# Nanobody variants against a DUF305 domain-containing protein

The target is a DUF305 domain-containing protein from Pseudomonadota.

Target sequence: MQNSHSAEHHSHAASITSSFDDSPSTEAYRAVNERMHADMMIDATGDADVDFMRGMIPHHQGAIDMAKVALLYGKDPVVRALAETVIRAQDGEIAMMREWLDAQGQR

Starting nanobody, numbered sequentially along the chain: DVQLVESGGGLVQPGGSLRLSCAASGRTFSTYEMGWFRQAPGKEREFIGAIDPSGTIAFYALSEYGRFTISRDNSKNTLYLQMNSLRPEDTAVYYCAATRSTRLDLEGEYDYWGQGTLVTVSS

This is the structural model for those sequences.
Amino acid sequence: MQNSHSAEHHSHAASITSSFDDSPSTEAYRAVNERMHADMMIDATGDADVDFMRGMIPHHQGAIDMAKVALLYGKDPVVRALAETVIRAQDGEIAMMREWLDAQGQR
Amino acid sequence: DVQLVESGGGLVQPGGSLRLSCAASGRTFSTYEMGWFRQAPGKEREFIGAIDPSGTIAFYALSEYGRFTISRDNSKNTLYLQMNSLRPEDTAVYYCAATRSTRLDLEGEYDYWGQGTLVTVSS
């Protein structure tokens, strides 16, 4: 039975996300994953090179964003050093991938 | 390349709420990571939080987790800080700042700063 009469009646109890049950790093990692997933939903062109380069940019951006979270909240020097390396390496790779796509007219 | 002006500071009672705004001029606002900092009398400036250029991902200092919310509206070139459950210890000058660095909690990485807005939490 469809009771469409109360279409606007929805509980705001689901906004419990403001209860802060998670740590700030957990919330940040979740947000990073959600954006990365959305940005990787790119229609394939059928060209394996173009599709790789287009998909890898948001994937690399997600890795950089996770490294930002690790550097903000993480304390272990080994983990922090890896996060810094990830940022430097993947920033450069994103720039290269964008230049390559521009050269193909495929951005 | 961006000029920043904070507003919305003032006197508020403990337990109250306040929303700060940071108006940006220039056409590059949407390309910056944006941060909020504060400086209480006699203390060093401290990081409150930051938000990525798209406004999708916010990063908060542990001490402010749960009470403050950062947002931005790129169509209005405006950054916001919603502060709830305010305490006398939140009394400070609040600054917005812009960076393209990935080290969001390091104030030395921020290139553009507002002049600050005073928030006083007192009965």
């Amino acid at each position: 039975m469809q009771n469409s009469h109360s279409a606007e009646h929805h509980s705001h109890a689901a906004s419990i996300t403001s209860s802060f049950d998670d740590s700030p790093s957990t919330e940040a990692y979740r947000a990073v994953n959600e954006r990365m997933h959305a940005d990787m939903m790119i229609d394939a062109t059928g060209d394996a090179d173009v599709d790789f380069m287009r998909g890898m940019i948001p994937h690399h951006q997600g890795a950089i964003d996770m490294a930002k979270v690790a550097l903000l909240y993480g304390k272990d020097p080994v983990v922090r050093a890896l996060a810094e390396t990830v940022i430097r390496a993947q920033d450069g790779e994103i720039a290269m991938m964008r230049e390559w796509l521009d050269a193909q007219g495929q951005r | 390349d961006v000029q920043l002006v904070e507003s919305g500071g003032g006197l508020v009672q403990p337990g109250g709420s306040l929303r700060l705004s940071c108006a940006a001029s220039g056409r590059t606002f949407s390309t910056y990571e944006m941060g909020w900092f504060r400086q209480a009398p006699g203390k060093e400036r401290e990081f409150i939080g930051a938000i990525d250029p798209s406004g999708t991902i916010a990063f908060y200092a542990l001490s402010e987790y749960g009470r403050f919310t950062i947002s931005r509206d790129n169509s209005k070139n405006t950054l916001y800080l919603q502060m709830n459950s305010l305490r006398p210890e939140d009394t400070a000058v609040y600054y917005c700042a812009a960076t393209r660095s990935t080290r969001l909690d390091l104030e030395g990485e921020y290139d553009y700063w507002g002049q600050g807005t005073l928030v006083t939490v007192s009965s």

All structures and binding outcomes here are computed predictions, and none has been measured.

## R103D

Arg103, in the binder's CDR3, forms a salt bridge with target Glu84 while lying near the like charge of target Arg80. Replacing it with aspartate is predicted to be harmful. The variant has no reliable modelled pose, but a plausible reason is that an acid here would repel Glu84.

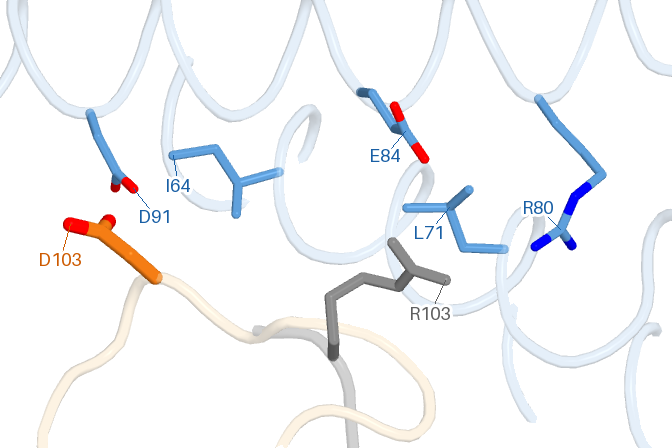
R103D overlaid on the parent pose near target Arg80 and Glu84, with the old side chain gray, the new one orange and target residues blue. The close-ups each come from a single predicted structure, whose polar contacts are dashed; the description keeps to bonds found in a majority of the models.

## L104R

This substitution puts arginine in place of CDR3 Leu104, which only grazes target Lys68. The predicted effect is negative, and the binder's placement becomes uncertain. A positive charge so close to the lysine is probably unwelcome.

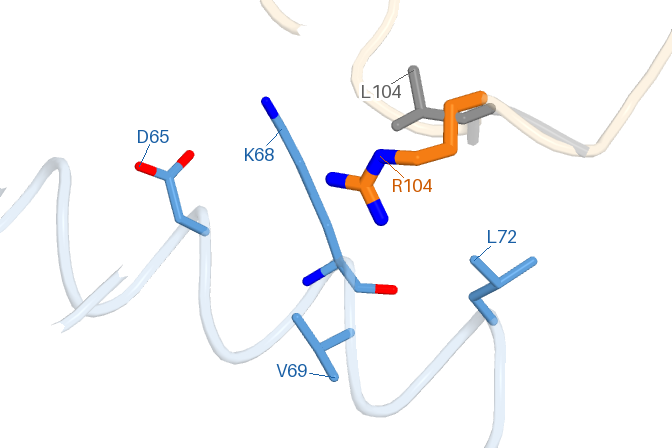
L104R overlaid on the parent pose, with target Asp65, Lys68, Val69 and Leu72.

## D105I

Binder Asp105, also in CDR3, rests against target Leu72 and here becomes isoleucine. The change is predicted to be harmful, leaving no dependable pose. Although a hydrophobic side chain might seem a good partner for leucine, the acid may serve the loop's shape or complement nearby target Lys68.

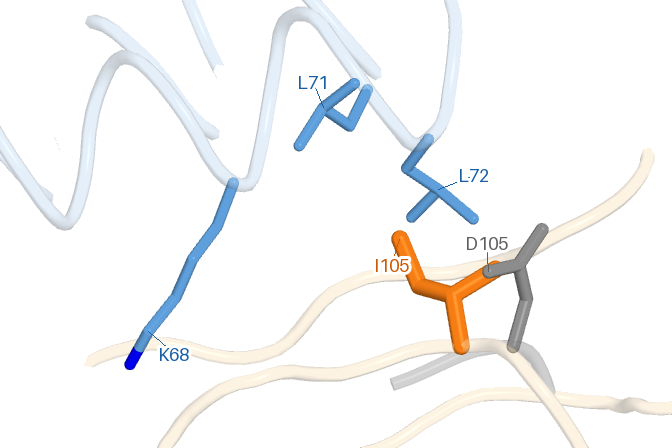
D105I overlaid on the parent pose beside target Lys68, Leu71 and Leu72.

## T56D, I57R and F59A

Three CDR2 residues change together. Binder Thr56 lightly brushes target Ala31 and Arg35, binder Ile57 lies against target Ala31, Val32 and Arg35, and binder Phe59 covers target Lys68, Val69 and Leu72.

Their combined predicted effect is negative, with no trustworthy model of the complex. Placing arginine near target Arg35 and removing the aromatic ring are both plausible causes, but the variant does not separate the substitutions.

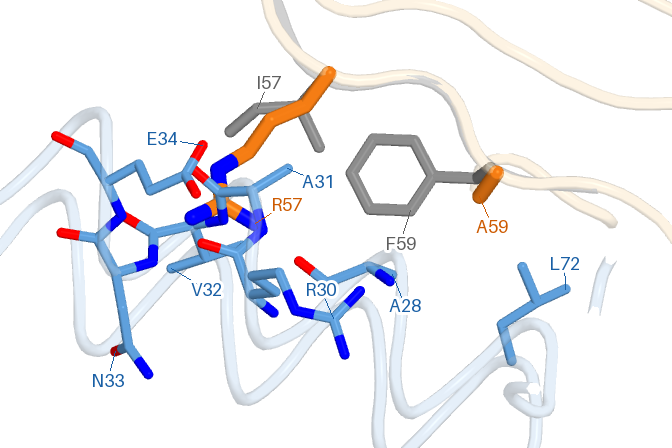
I57R and F59A overlaid on the parent pose, with target residues including Ala31, Val32 and Leu72.

## E33A, S54Y and I57N

In the parent sequence, CDR1 Glu33 makes a salt bridge with target Lys68, CDR2 Ser54 hydrogen-bonds to target Arg35, and CDR2 Ile57 meets the patch around target Val32. Substituting all three is predicted to be harmful, and the binder finds no clear position. The loss could come from the missing charge pair, the bulk of tyrosine or a polar amide on a nonpolar patch.

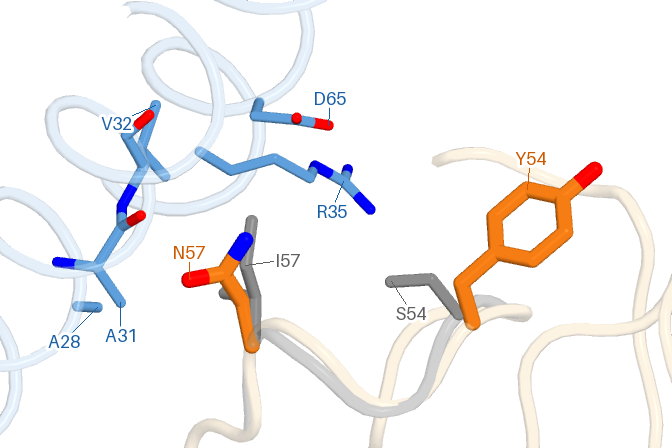
I57N and S54Y overlaid on the parent pose near target Ala31, Val32 and Arg35.

## R103L

Leucine replaces binder Arg103, the residue paired with target Glu84 and close to target Arg80. The predicted effect is negative, and the pose is too uncertain to read. In this parent sequence, relief from repulsion by Arg80 apparently does not repay the lost salt bridge.

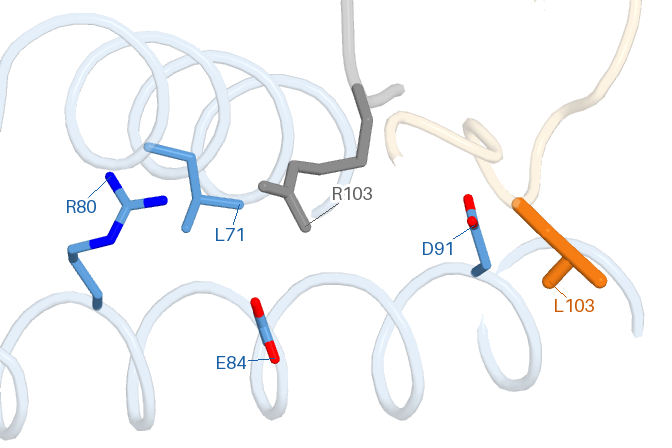
R103L overlaid on the parent pose, with target Leu71, Arg80, Glu84 and Asp91.

## D105E

Binder Asp105, in contact with target Leu72, is lengthened to glutamate. This is predicted to be harmless, with essentially no change, and the parent sequence keeps aspartate. Glutamate touches the same leucine. Set beside D105I, the result suggests that charge or polarity matters more here than exact length.

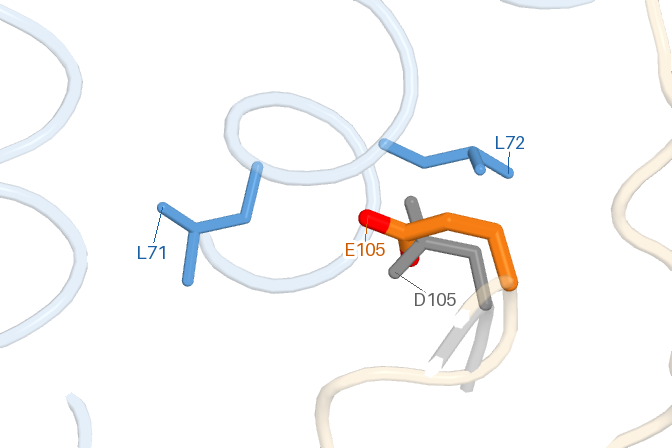
D105E beside target Leu71 and Leu72.

## D52I, F59H and R103E

Binder Asp52 and Arg103 form salt bridges with target Arg35 and Glu84, respectively, while binder Phe59 lies across target Lys68, Val69 and Leu72. Changing them together is predicted to be harmful, and no credible pose results. The variant gives up both charge pairs and makes the ring smaller and more polar, any of which might be responsible. The starting design remains the parent sequence.

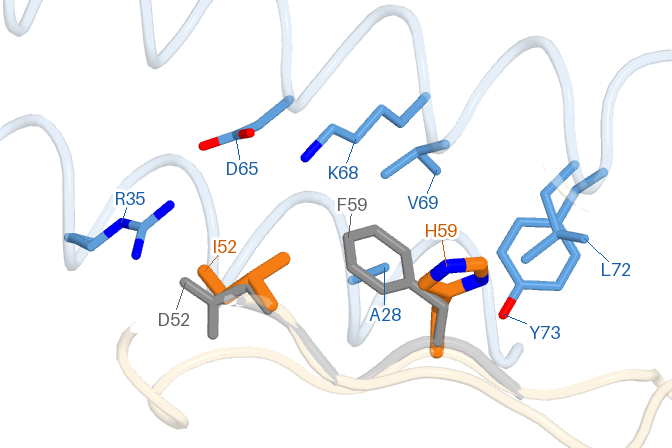
F59H and D52I overlaid on the parent pose, with target residues including Arg35, Lys68, Val69 and Leu72.

## T56D, T102Q and R103L

Binder Thr56 has only marginal contact with target Ala31 and Arg35. In CDR3, Thr102 sits against target Lys68 and Ile87, and its neighbour Arg103 pairs with target Glu84. The predicted effect of the three substitutions is positive, and all enter the parent sequence.

Binder Asp56 now lies against target Arg35 and forms a salt bridge with it, though it also approaches the like charge of target Asp39. Binder Gln102 hydrogen-bonds to target Gln61, Lys68 and Asp91 and rests on Ile64 and Lys68. Binder Leu103 settles against target Ile87 and Arg88. Elsewhere in the binder, Phe59 gains contact with target Asp65, Ser54 loses its hydrogen bond to target Arg35, and Tyr65 lets go of target Asp22.

R103L alone is predicted to be harmful, so its companions seem either to offset its cost or to change its surroundings. The glutamine's hydrogen bonds are an attractive explanation, but this variant cannot assign the gain to any single substitution.

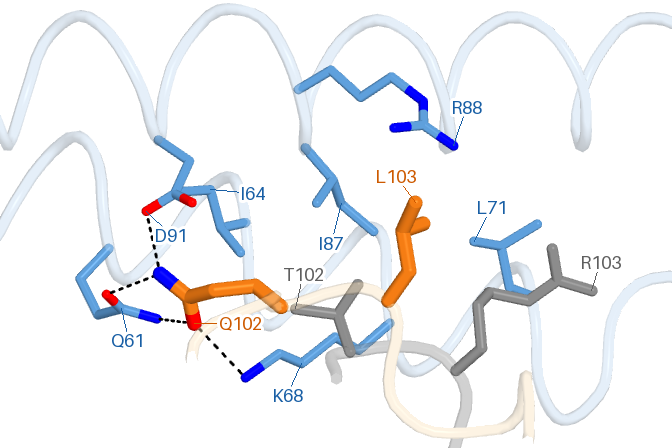
T102Q and R103L with target Gln61, Ile64, Lys68, Ile87, Arg88 and Asp91.

## Q102K

Lysine takes the place of binder Gln102, which hydrogen-bonds to target Gln61, Lys68 and Asp91. The substitution is predicted to be very harmful, and the complex cannot be modelled with confidence. An amide both donates and accepts hydrogen bonds, whereas lysine only donates. Its charge might suit Asp91 but would probably be repelled by Lys68.

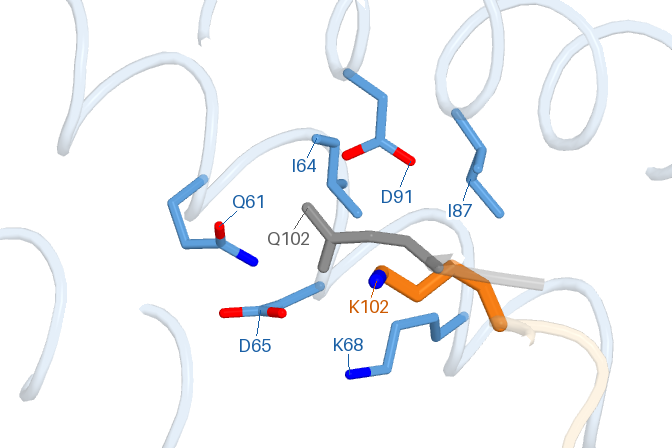
Q102K among target Gln61, Ile64, Lys68 and Asp91.

## F59Y

This variant adds a hydroxyl to binder Phe59, whose ring contacts target Asp65, Lys68, Val69 and Leu72. The predicted effect is negative, with no well-defined pose. The ring may occupy a snug site where a hydroxyl lacks either room or a hydrogen-bond partner.

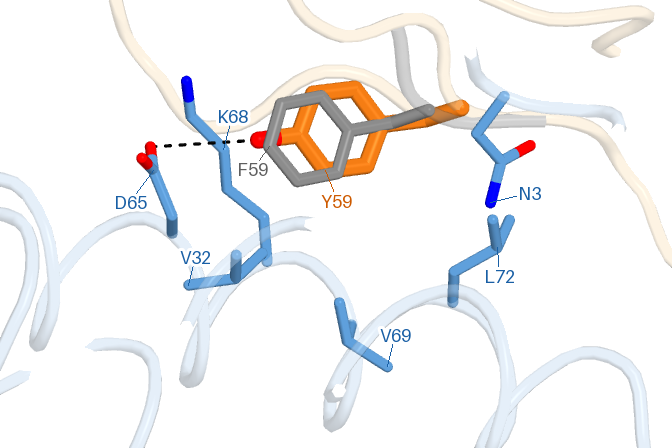
F59Y with target Val32, Asp65, Lys68, Val69 and Leu72.

## L104E

Binder Leu104, which leans on target Lys68 in the current parent sequence, becomes glutamate. The exchange is predicted to be harmful. Instead of pairing with the lysine, Glu104 makes no persistent contact with the target.

Binder Asp105 gains a salt bridge with target Lys68, binder Leu106 comes against that same lysine, and binder Ser54 recovers its hydrogen bond to target Arg35. These gains apparently do not make up for losing the nonpolar contact at position 104.

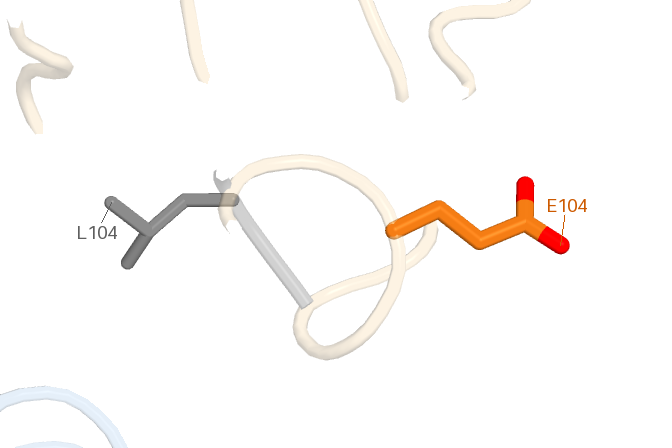
L104E with the parent binder overlaid on the variant's pose, and no target residue near enough to draw.

## I57L

Binder Ile57, now touching target Ala31 and Val32, is exchanged for its isomer leucine. The predicted effect is strongly positive, and the substitution is carried forward.

Leu57 keeps those contacts and also reaches target Arg35 and Asp65. Moving the branch one carbon farther from the backbone probably lets it fit better between the target helices. Binder Asp56 loses its salt bridge with Arg35 in the process, which suggests that this pair is dispensable.

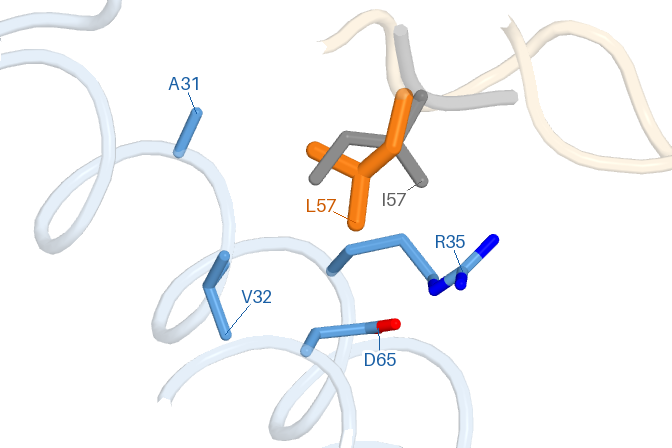
I57L with target Ala31, Val32, Arg35 and Asp65.

## L104I

The opposite exchange is made at binder Leu104, which lies against target Lys68. It is predicted to be helpful, and Ile104 joins the parent sequence. The new residue still meets Lys68, while binder Asp105 picks up contact with target Leu72, as in the starting design. Branching near the backbone may steady the loop, though the contacts alone say little about why.

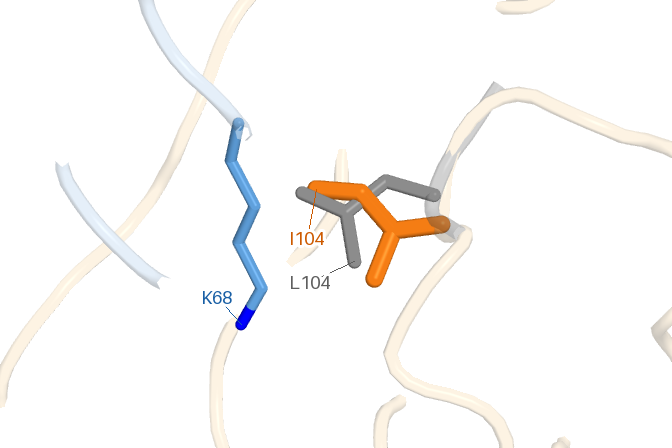
L104I beside target Lys68.

## Q102S

Serine replaces binder Gln102, which hydrogen-bonds to target Gln61, Lys68 and Asp91 and lies along Ile64 and Lys68. The predicted effect is strongly negative. Ser102 retains only the hydrogen bond to Asp91, so it appears too short to span the site.

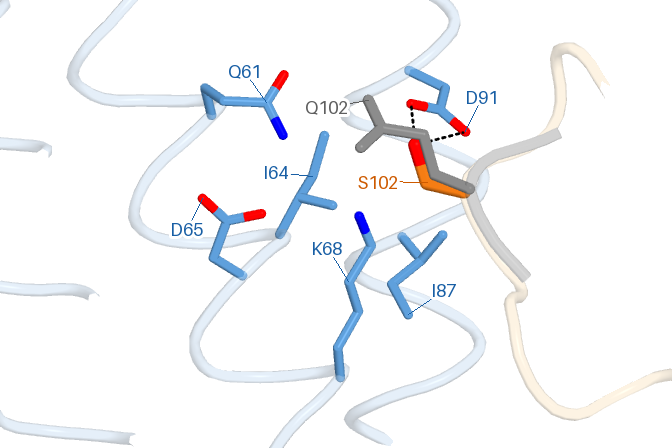
Q102S with target Gln61, Ile64, Lys68 and Asp91.

## Q102N

Asparagine keeps the amide through which binder Gln102 engages target Gln61, Lys68 and Asp91, on a chain one methylene shorter. This is predicted to be very harmful, and glutamine stays.

Asn102 touches and hydrogen-bonds to target Lys68 and Asp91 but misses Gln61 and Ile64. Binder Phe59 and Asp105 also lose target Leu72, and binder Leu103 loses target Arg88. The binder may have to shift to satisfy the shorter amide, loosening contacts elsewhere.

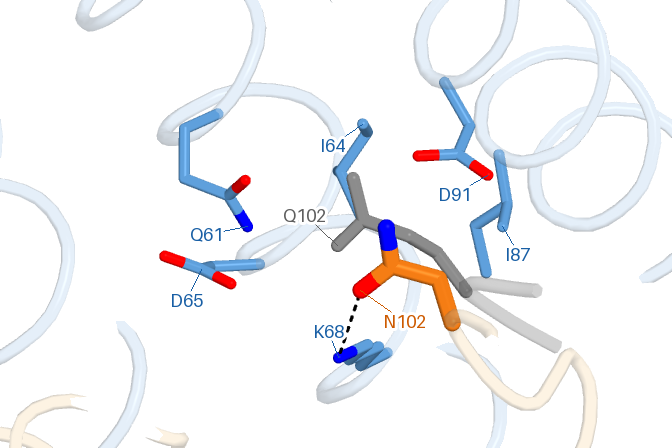
Q102N among target Gln61, Ile64, Lys68 and Asp91.

## The design with T56D, I57L, T102Q, R103L and L104I

The best design of the series carries these five substitutions, and its predicted binding is far better than that of the starting nanobody. Its interface is modelled with confidence.

Final sequence: DVQLVESGGGLVQPGGSLRLSCAASGRTFSTYEMGWFRQAPGKEREFIGAIDPSGDLAFYALSEYGRFTISRDNSKNTLYLQMNSLRPEDTAVYYCAATRSQLIDLEGEYDYWGQGTLVTVSS

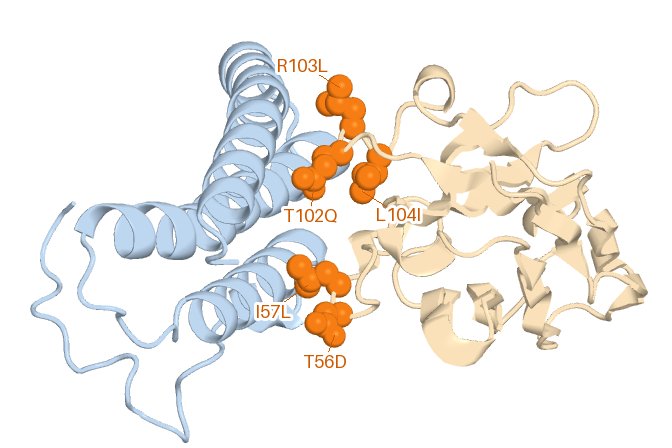
The whole final complex, with the target pale blue, the binder pale orange and the side chains that differ from the start as orange spheres.

## What this target wants from a binder

In CDR3, the predictions favor glutamine at position 102, which has the reach and the amide to join target Gln61, Lys68 and Asp91. Position 104 does best with a nonpolar side chain against target Lys68, with isoleucine ahead of leucine, and position 105 accepts either acid. Binder Leu103 fits against target Glu84, Ile87 and Arg88, but is supported only in the company of Asp56 and Gln102.

In CDR2, they favor leucine at 57 and phenylalanine at 59, which together cover the target surface around Ala31, Val32, Asp65, Val69 and Leu72. Binder Glu33 and Asp52 supply acids for target Lys68 and Arg35, respectively, although neither is varied alone. The framework adds modelled contacts that no variant tests: Phe47 with target Leu72, Tyr60 through a backbone hydrogen bond with target Tyr73, Leu62 with target Pro24 and Tyr73, and Tyr65 with target Pro24 and Glu27.

The predictions weigh most heavily against a shorter or positively charged side chain at binder position 102. They also disfavor aspartate at 103, either charge at 104, isoleucine at 105 and tyrosine at 59. Arginine or asparagine at 57 and alanine or histidine at 59 are suspect, though only on the evidence of combined substitutions.